The starting design was a 115-residue nanobody set against an NAD(P)H-dependent FMN reductase from Flavobacteriaceae, possibly just one domain of that protein. All structures and binding outcomes here were predicted by computation, and none was measured.

Target sequence: MLVFVGSNSSKSINKQLTKAVLKELDITHTFVDLKALDIPLFSEDLEREIKSPEGIVYLKEQIDSFEHIFITTNEHNQNLSAFLKNILDWLSRMELKFLENKKIFILSTSNGKRGALGANESLQKLVERFGCTVFESYAFSSFSENFDTENQQITNKDFLTTIQNKLNIILKS

Starting nanobody: QVQLQESGGGLVQAGGSLRLSCAVSGITFSKAALYWYRQAPGKQRELVAIILTNGFIDYADSAKGRFTISRDNTKNTVYLQMDNLKPEDTAVYYCNALLNRVHYWGQGTQVTVSS

Predicted complex (target, then binder):
Amino acid sequence: MLVFVGSNSSKSINKQLTKAVLKELDITHTFVDLKALDIPLFSEDLEREIKSPEGIVYLKEQIDSFEHIFITTNEHNQNLSAFLKNILDWLSRMELKFLENKKIFILSTSNGKRGALGANESLQKLVERFGCTVFESYAFSSFSENFDTENQQITNKDFLTTIQNKLNIILKS
Amino acid sequence: QVQLQESGGGLVQAGGSLRLSCAVSGITFSKAALYWYRQAPGKQRELVAIILTNGFIDYADSAKGRFTISRDNTKNTVYLQMDNLKPEDTAVYYCNALLNRVHYWGQGTQVTVSS
């Protein structure tokens, strides 16, 4: 399963949650560090000059190699971060339907009760636009209350069980 | 004309090491992403390693911990150090350079690992 986190923060709670899910559920995965790819801001001028950033070409090749994808997103202004949106914009310039035939798990979290639901729902719409017809989603509410940052583990077992069930649907589909 | 020329392949016993080199000319090497691929007989070509211009490096799971990609921009050369070689590493290894969405391929070098 290909895994990437839609946050560029060094203190990303989405990265912590993603790693904990993969560890606690013993999921075989390939992780791509989107921040380390150093993707420039999309512009038509830059596209004309270089066609696509080298990190976007690499990410597209990784996406093409995997059937199952796990994406975690944070939220800014009830929508995707500019960081994740920019990466998706570049990918769609290469191929609009770049998620066709992919099976995707979408996870979001915040310290609020909504668990970044706005960003989660926005990403659901975007993956459909990009050709995905099989996805599951979960908004992980109240991160600080349901995650132990010292031991790097999920403390709410009902949340973990729900995530496990949704991931099993994706991995078995 | 863009040219990629691999060298350093050959026959090696299991547990041994090889260092592949790929000399690149005809493009601005410092602006290119560099890849190693391999293809065993009857199998699909697979990515082995990548090094981007910003120093980002990644490996296929089968190569992690045993193979090391590096580049020397002063010699326009990319390397693949292969340690603890196994018979399943037997393949033709291809150098590849990416510039402006165009992949440039070398002709490949044979690596054969005997048990």

Numbering runs sequentially along each chain, without an antibody scheme. The nanobody sat on a largely helical patch. In CDR2, Leu52 and Thr53 met target Glu54, while Ile50, Phe56 and Asp58 gathered around target Tyr58. Tyr35 in CDR1 and His103 in CDR3 hydrogen-bonded to target Glu61. Also in CDR3, Leu98 rested on target Val57, and Arg101 lay against target Lys51, Ser52 and Met94.

## Step 1: Ile50 and Thr53

With nanobody isoleucine 50 changed to valine and threonine 53 to lysine, predicted affinity was lower than at the start. Valine still touched target Tyr58. Lysine kept the backbone hydrogen bond to target Glu54 but lost threonine's side-chain bond and formed no salt bridge. Either mutation could have been responsible.

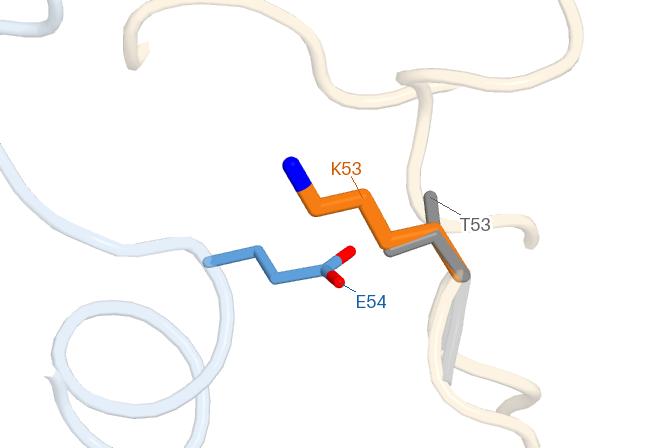
Threonine 53 to lysine beside target Glu54, with the old side chain gray, the new one orange and target residues blue. Only one of the repeated predictions is pictured each time, with dashes for its possible hydrogen bonds; the text counts only contacts that most of the models share.

## Step 2: Ile50 and Thr53

Changing nanobody isoleucine 50 to serine and threonine 53 to glutamine likely made binding far worse than at the start. No reliable pose emerged. Serine offers little nonpolar surface for target Tyr58, and glutamine may be too long to copy threonine's bond to target Glu54, but their effects could not be separated.

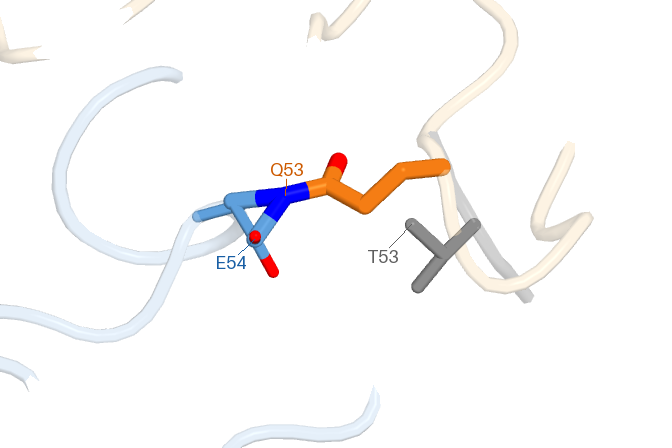
Threonine 53 to glutamine beside target Glu54.

## Step 3: Asn100

The asparagine 100 to arginine variant had higher predicted affinity and became the best design so far. Asparagine had only grazed the target from CDR3. Arginine hydrogen-bonded to the backbone of target Arg48 and Glu49 and lay against target Ile50 and Lys51. That extra reach apparently outweighed having Lys51's positive charge nearby.

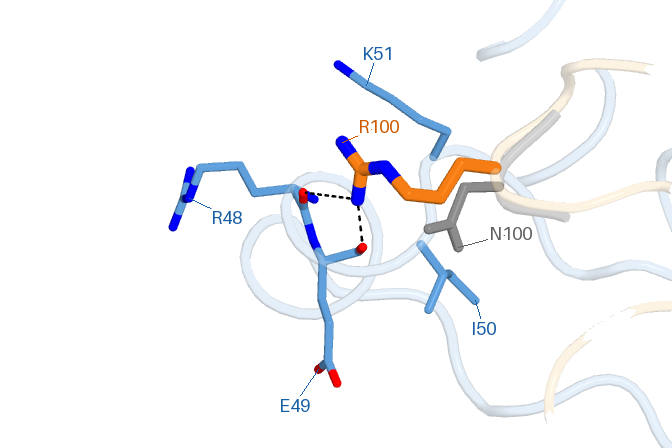
Asparagine 100 to arginine near target Arg48, Glu49, Ile50 and Lys51.

## Step 4: Leu52

Next came leucine 52 to phenylalanine, which left predicted binding about level with the best design so far and was not kept. The ring added target Leu37, Gly55 and Tyr58 to the existing Glu54 contact. However, nanobody Asn54 lost its bonds to the target backbone and Leu98 left target Glu54, so gains and losses may have cancelled.

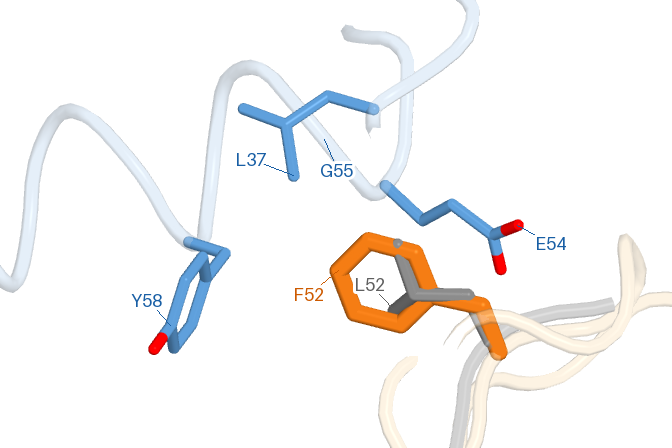
Leucine 52 to phenylalanine among target Leu37, Glu54, Gly55 and Tyr58.

## Step 5: Ala32 and Arg101

With alanine 32 changed to leucine and arginine 101 to glycine, modelled affinity fell far below the best design so far. Leucine found no lasting contact, and glycine gave up arginine's packing against target Lys51, Ser52 and Met94. Nanobody Tyr35 also lost its bond to target Glu61. Removing arginine is a plausible cause, though it was not tested alone.

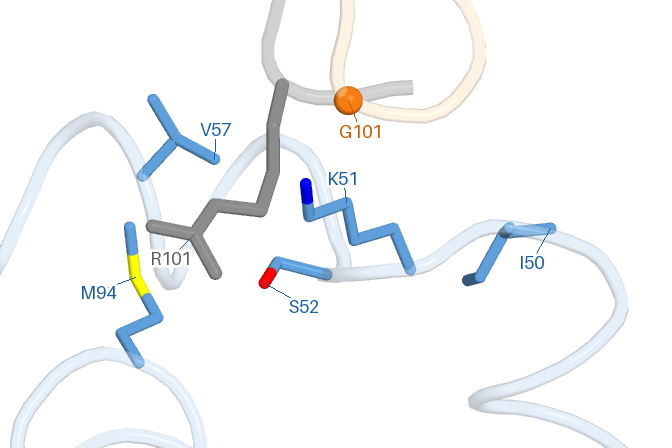
Arginine 101 to glycine near target Lys51, Ser52 and Met94.

## Step 6: Tyr35 and Leu52

Changing tyrosine 35 to isoleucine and leucine 52 to lysine likely left binding far weaker than in the best design so far. The model found no dependable pose. Isoleucine cannot make tyrosine's hydrogen bond to target Glu61, and lysine put a charge where leucine had packed against target Glu54. Either might have hurt.

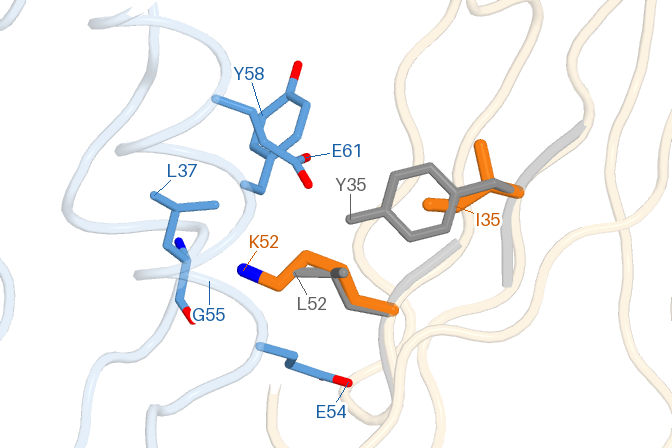
Tyrosine 35 to isoleucine and leucine 52 to lysine, overlaid on the earlier pose near target Glu54, Tyr58 and Glu61.

## Step 7: Leu52 and Arg101

The variant combining leucine 52 to tryptophan with arginine 101 to leucine had much lower predicted affinity than the best design so far. It could not be placed with confidence. Tryptophan may have crowded target Glu54, or leucine may have been too short to replace arginine along target Lys51 and Met94.

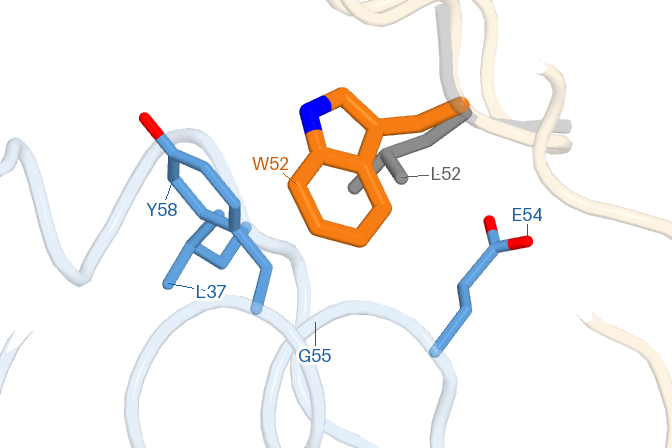
Leucine 52 to tryptophan, overlaid on the earlier pose near target Leu37, Glu54 and Tyr58.

## Step 8: Leu52

This step examined leucine 52 to arginine, and predicted binding dropped sharply from the best design so far. Arginine formed a salt bridge with target Glu54 and bonded to the backbone of target Ile50 and Ser52, but the nanobody sat in a different pose. Those attractive contacts presumably did not repay the loss of the original fit.

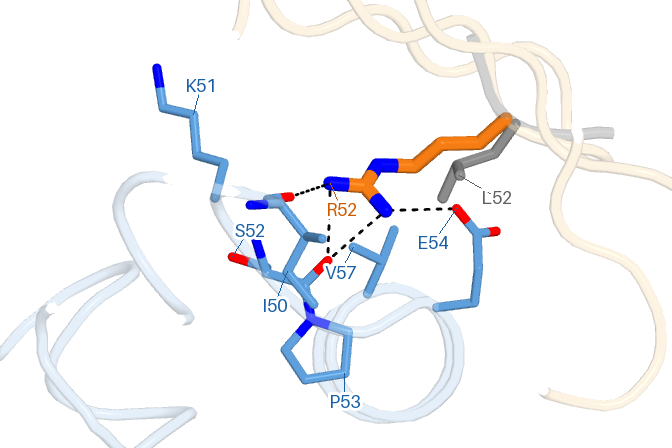
Leucine 52 to arginine near target Ile50, Ser52 and Glu54, with the old binder overlaid on the new pose.

## Step 9: Lys31 and Arg101

With lysine 31 changed to arginine and arginine 101 to tyrosine, affinity appeared far lower in the model than for the best design so far. No trustworthy pose resulted. Lys31 had only brushed target Glu54 and its replacement kept the charge, so suspicion fell on losing the flexible Arg101, without proof.

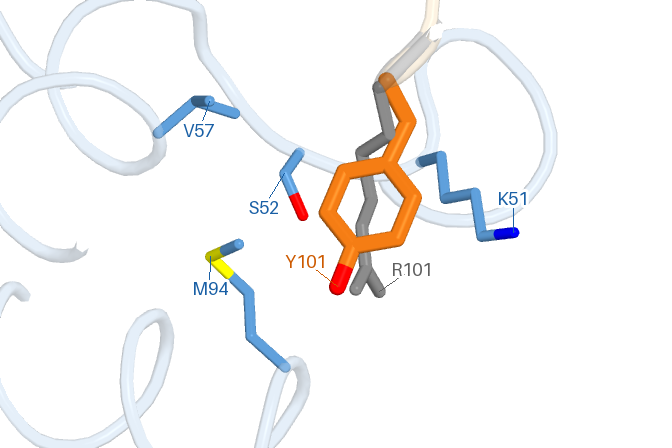
Arginine 101 to tyrosine near target Lys51, Ser52 and Met94.

## Step 10: Phe56

Changing phenylalanine 56 to glutamine was predicted to bind far worse than the best design so far. The ring had covered target Ala36, Leu37 and Tyr58, and without it the pose became uncertain. This single mutation suggested that a flexible polar side chain is a poor match for that hydrophobic patch.

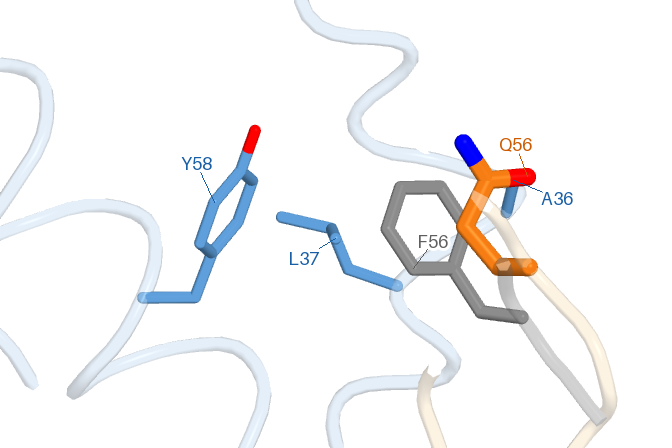
Phenylalanine 56 to glutamine near target Ala36, Leu37 and Tyr58.

## Step 11: Tyr35

The tyrosine 35 to methionine variant roughly matched the best design so far in predicted affinity and was not kept. Methionine lost the hydrogen bond to target Glu61 and made no stable contact, so that bond seemed dispensable here.

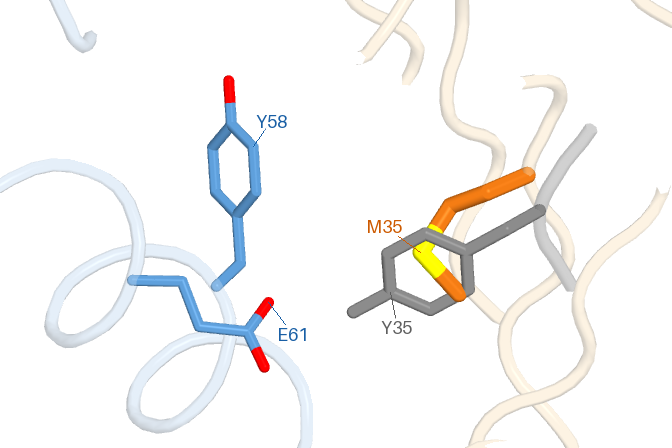
Tyrosine 35 to methionine near target Tyr58 and Glu61.

## Step 12: Leu98

Next was leucine 98 to methionine, which improved predicted binding and joined Arg100 in the best design so far. Both side chains touched target Glu54 and Val57, and nanobody Asn54 lost its bond to target Ala36, so the contacts did not explain the gain. Unbranched methionine may simply have fitted more comfortably.

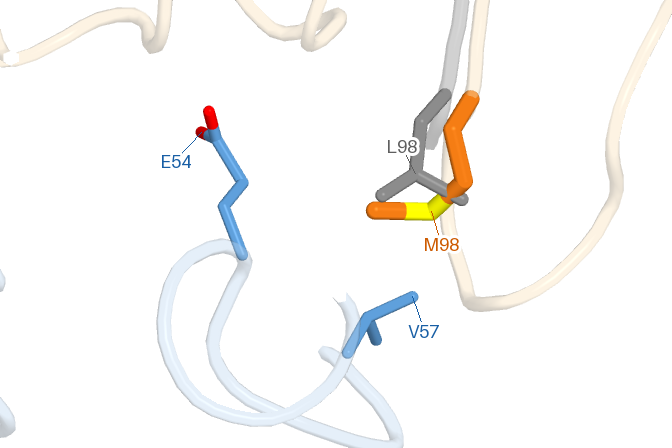
Leucine 98 to methionine against target Glu54 and Val57.

## Step 13: Tyr35

With tyrosine 35 changed to leucine, computed affinity was lower than for the best design so far. The hydrogen bond and packing with target Glu61 disappeared. Since methionine had been tolerated without that bond, leucine's branched shape or the newly added Met98 may have made the difference.

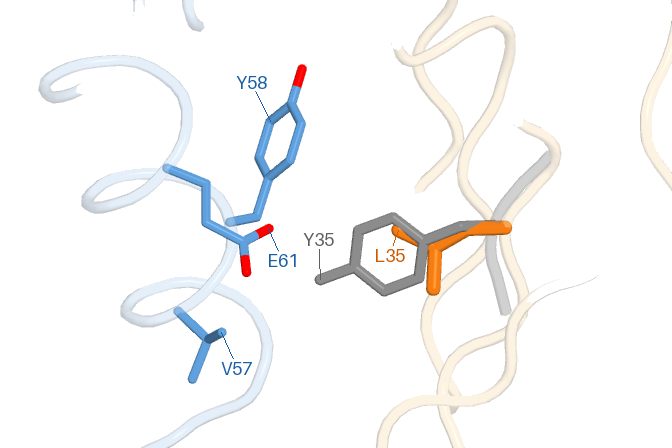
Tyrosine 35 to leucine near target Val57, Tyr58 and Glu61.

## Step 14: Asn54 and Phe56

Changing asparagine 54 to histidine and phenylalanine 56 to tyrosine likely strengthened binding, and both were carried into the best design so far. Histidine gave up a bond to the backbone of target Leu37 and only skimmed target Asp38 and Glu54. Tyrosine preserved the aromatic cover over target Ala36, Leu37 and Tyr58. Elsewhere, nanobody Arg100 gained packing on target Ile50 while Ala33 lost its packing on target Glu54. Neither mutation could be credited alone.

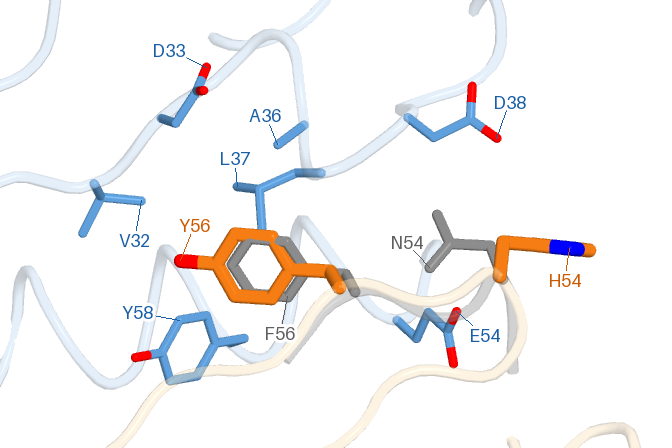
Asparagine 54 to histidine and phenylalanine 56 to tyrosine near target Ala36, Leu37, Asp38 and Tyr58.

## Step 15: Ala33 and Arg101

The variant pairing alanine 33 to proline with arginine 101 to phenylalanine fell far short of the best design so far in predicted affinity. Its placement was unreliable. Proline may have distorted CDR1, or the rigid ring may have failed to follow arginine's path along target Lys51, Ser52 and Met94.

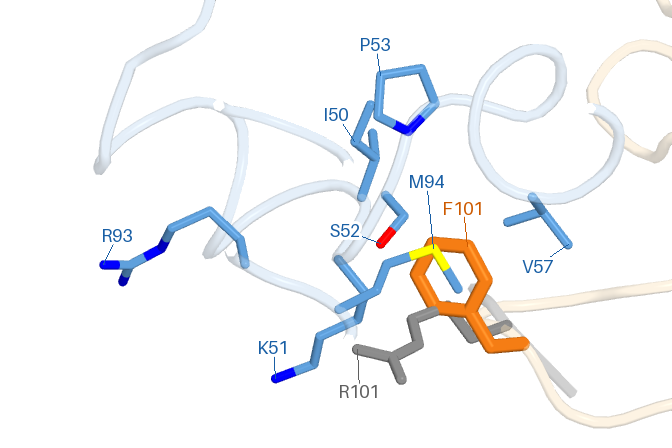
Arginine 101 to phenylalanine, overlaid on the earlier pose near target Lys51, Ser52 and Met94.

## Step 16: Leu52

This step examined leucine 52 to histidine, which greatly weakened predicted binding relative to the best design so far. No convincing pose replaced leucine's packing on target Glu54. Because the larger phenylalanine had been tolerated, polarity seemed a likelier problem than size.

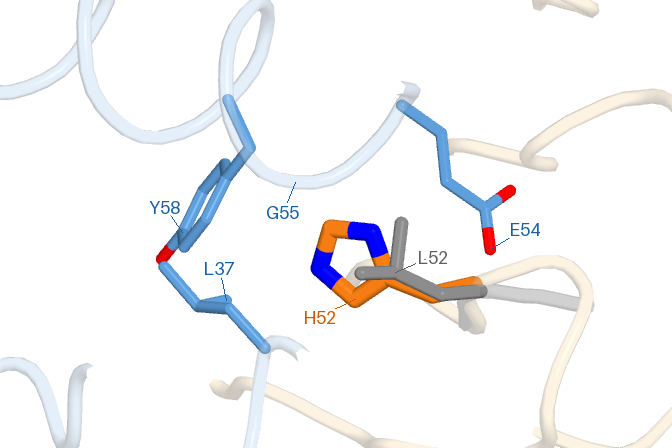
Leucine 52 to histidine, overlaid on the earlier pose near target Leu37, Glu54 and Tyr58.

## What the predictions favored

The best design overall came from step 14 and carried His54, Tyr56, Met98 and Arg100. It was predicted to bind far better than the start, with a confidently modelled interface.

Final nanobody: QVQLQESGGGLVQAGGSLRLSCAVSGITFSKAALYWYRQAPGKQRELVAIILTHGYIDYADSAKGRFTISRDNTKNTVYLQMDNLKPEDTAVYYCNAMLRRVHYWGQGTQVTVSS

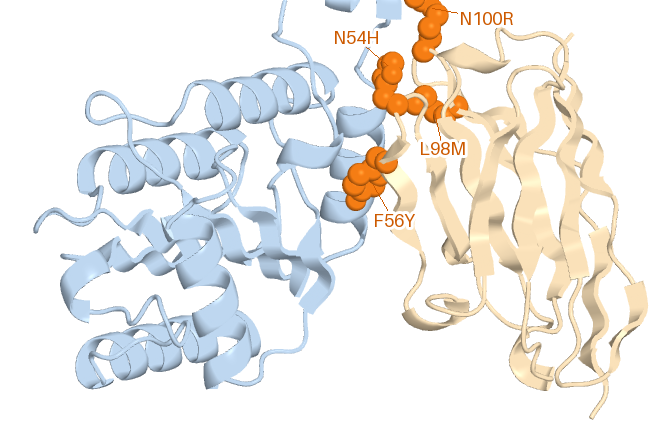
The final complex, with the target pale blue, the binder pale orange and side chains that differ from the start as orange spheres.

The predictions favored an aromatic ring at nanobody position 56 over target Ala36, Leu37 and Tyr58, and leucine or phenylalanine at 52 beside target Glu54. In CDR3, they favored methionine at 98 against target Val57 and arginine at 100 reaching the backbone of target Glu49.

Nanobody Ile50, Thr53 and Arg101 looked worth keeping, since every variant replacing them fared worse, though always with a second mutation. Asp58 and His103 retained their hydrogen bonds to target Tyr58 and Glu61 but were never varied. Position 35 accepted tyrosine or methionine.

The predictions argued against leucine at nanobody position 35, glutamine at 56, and charged or polar side chains at 52, even with the acidic target Glu54 next door.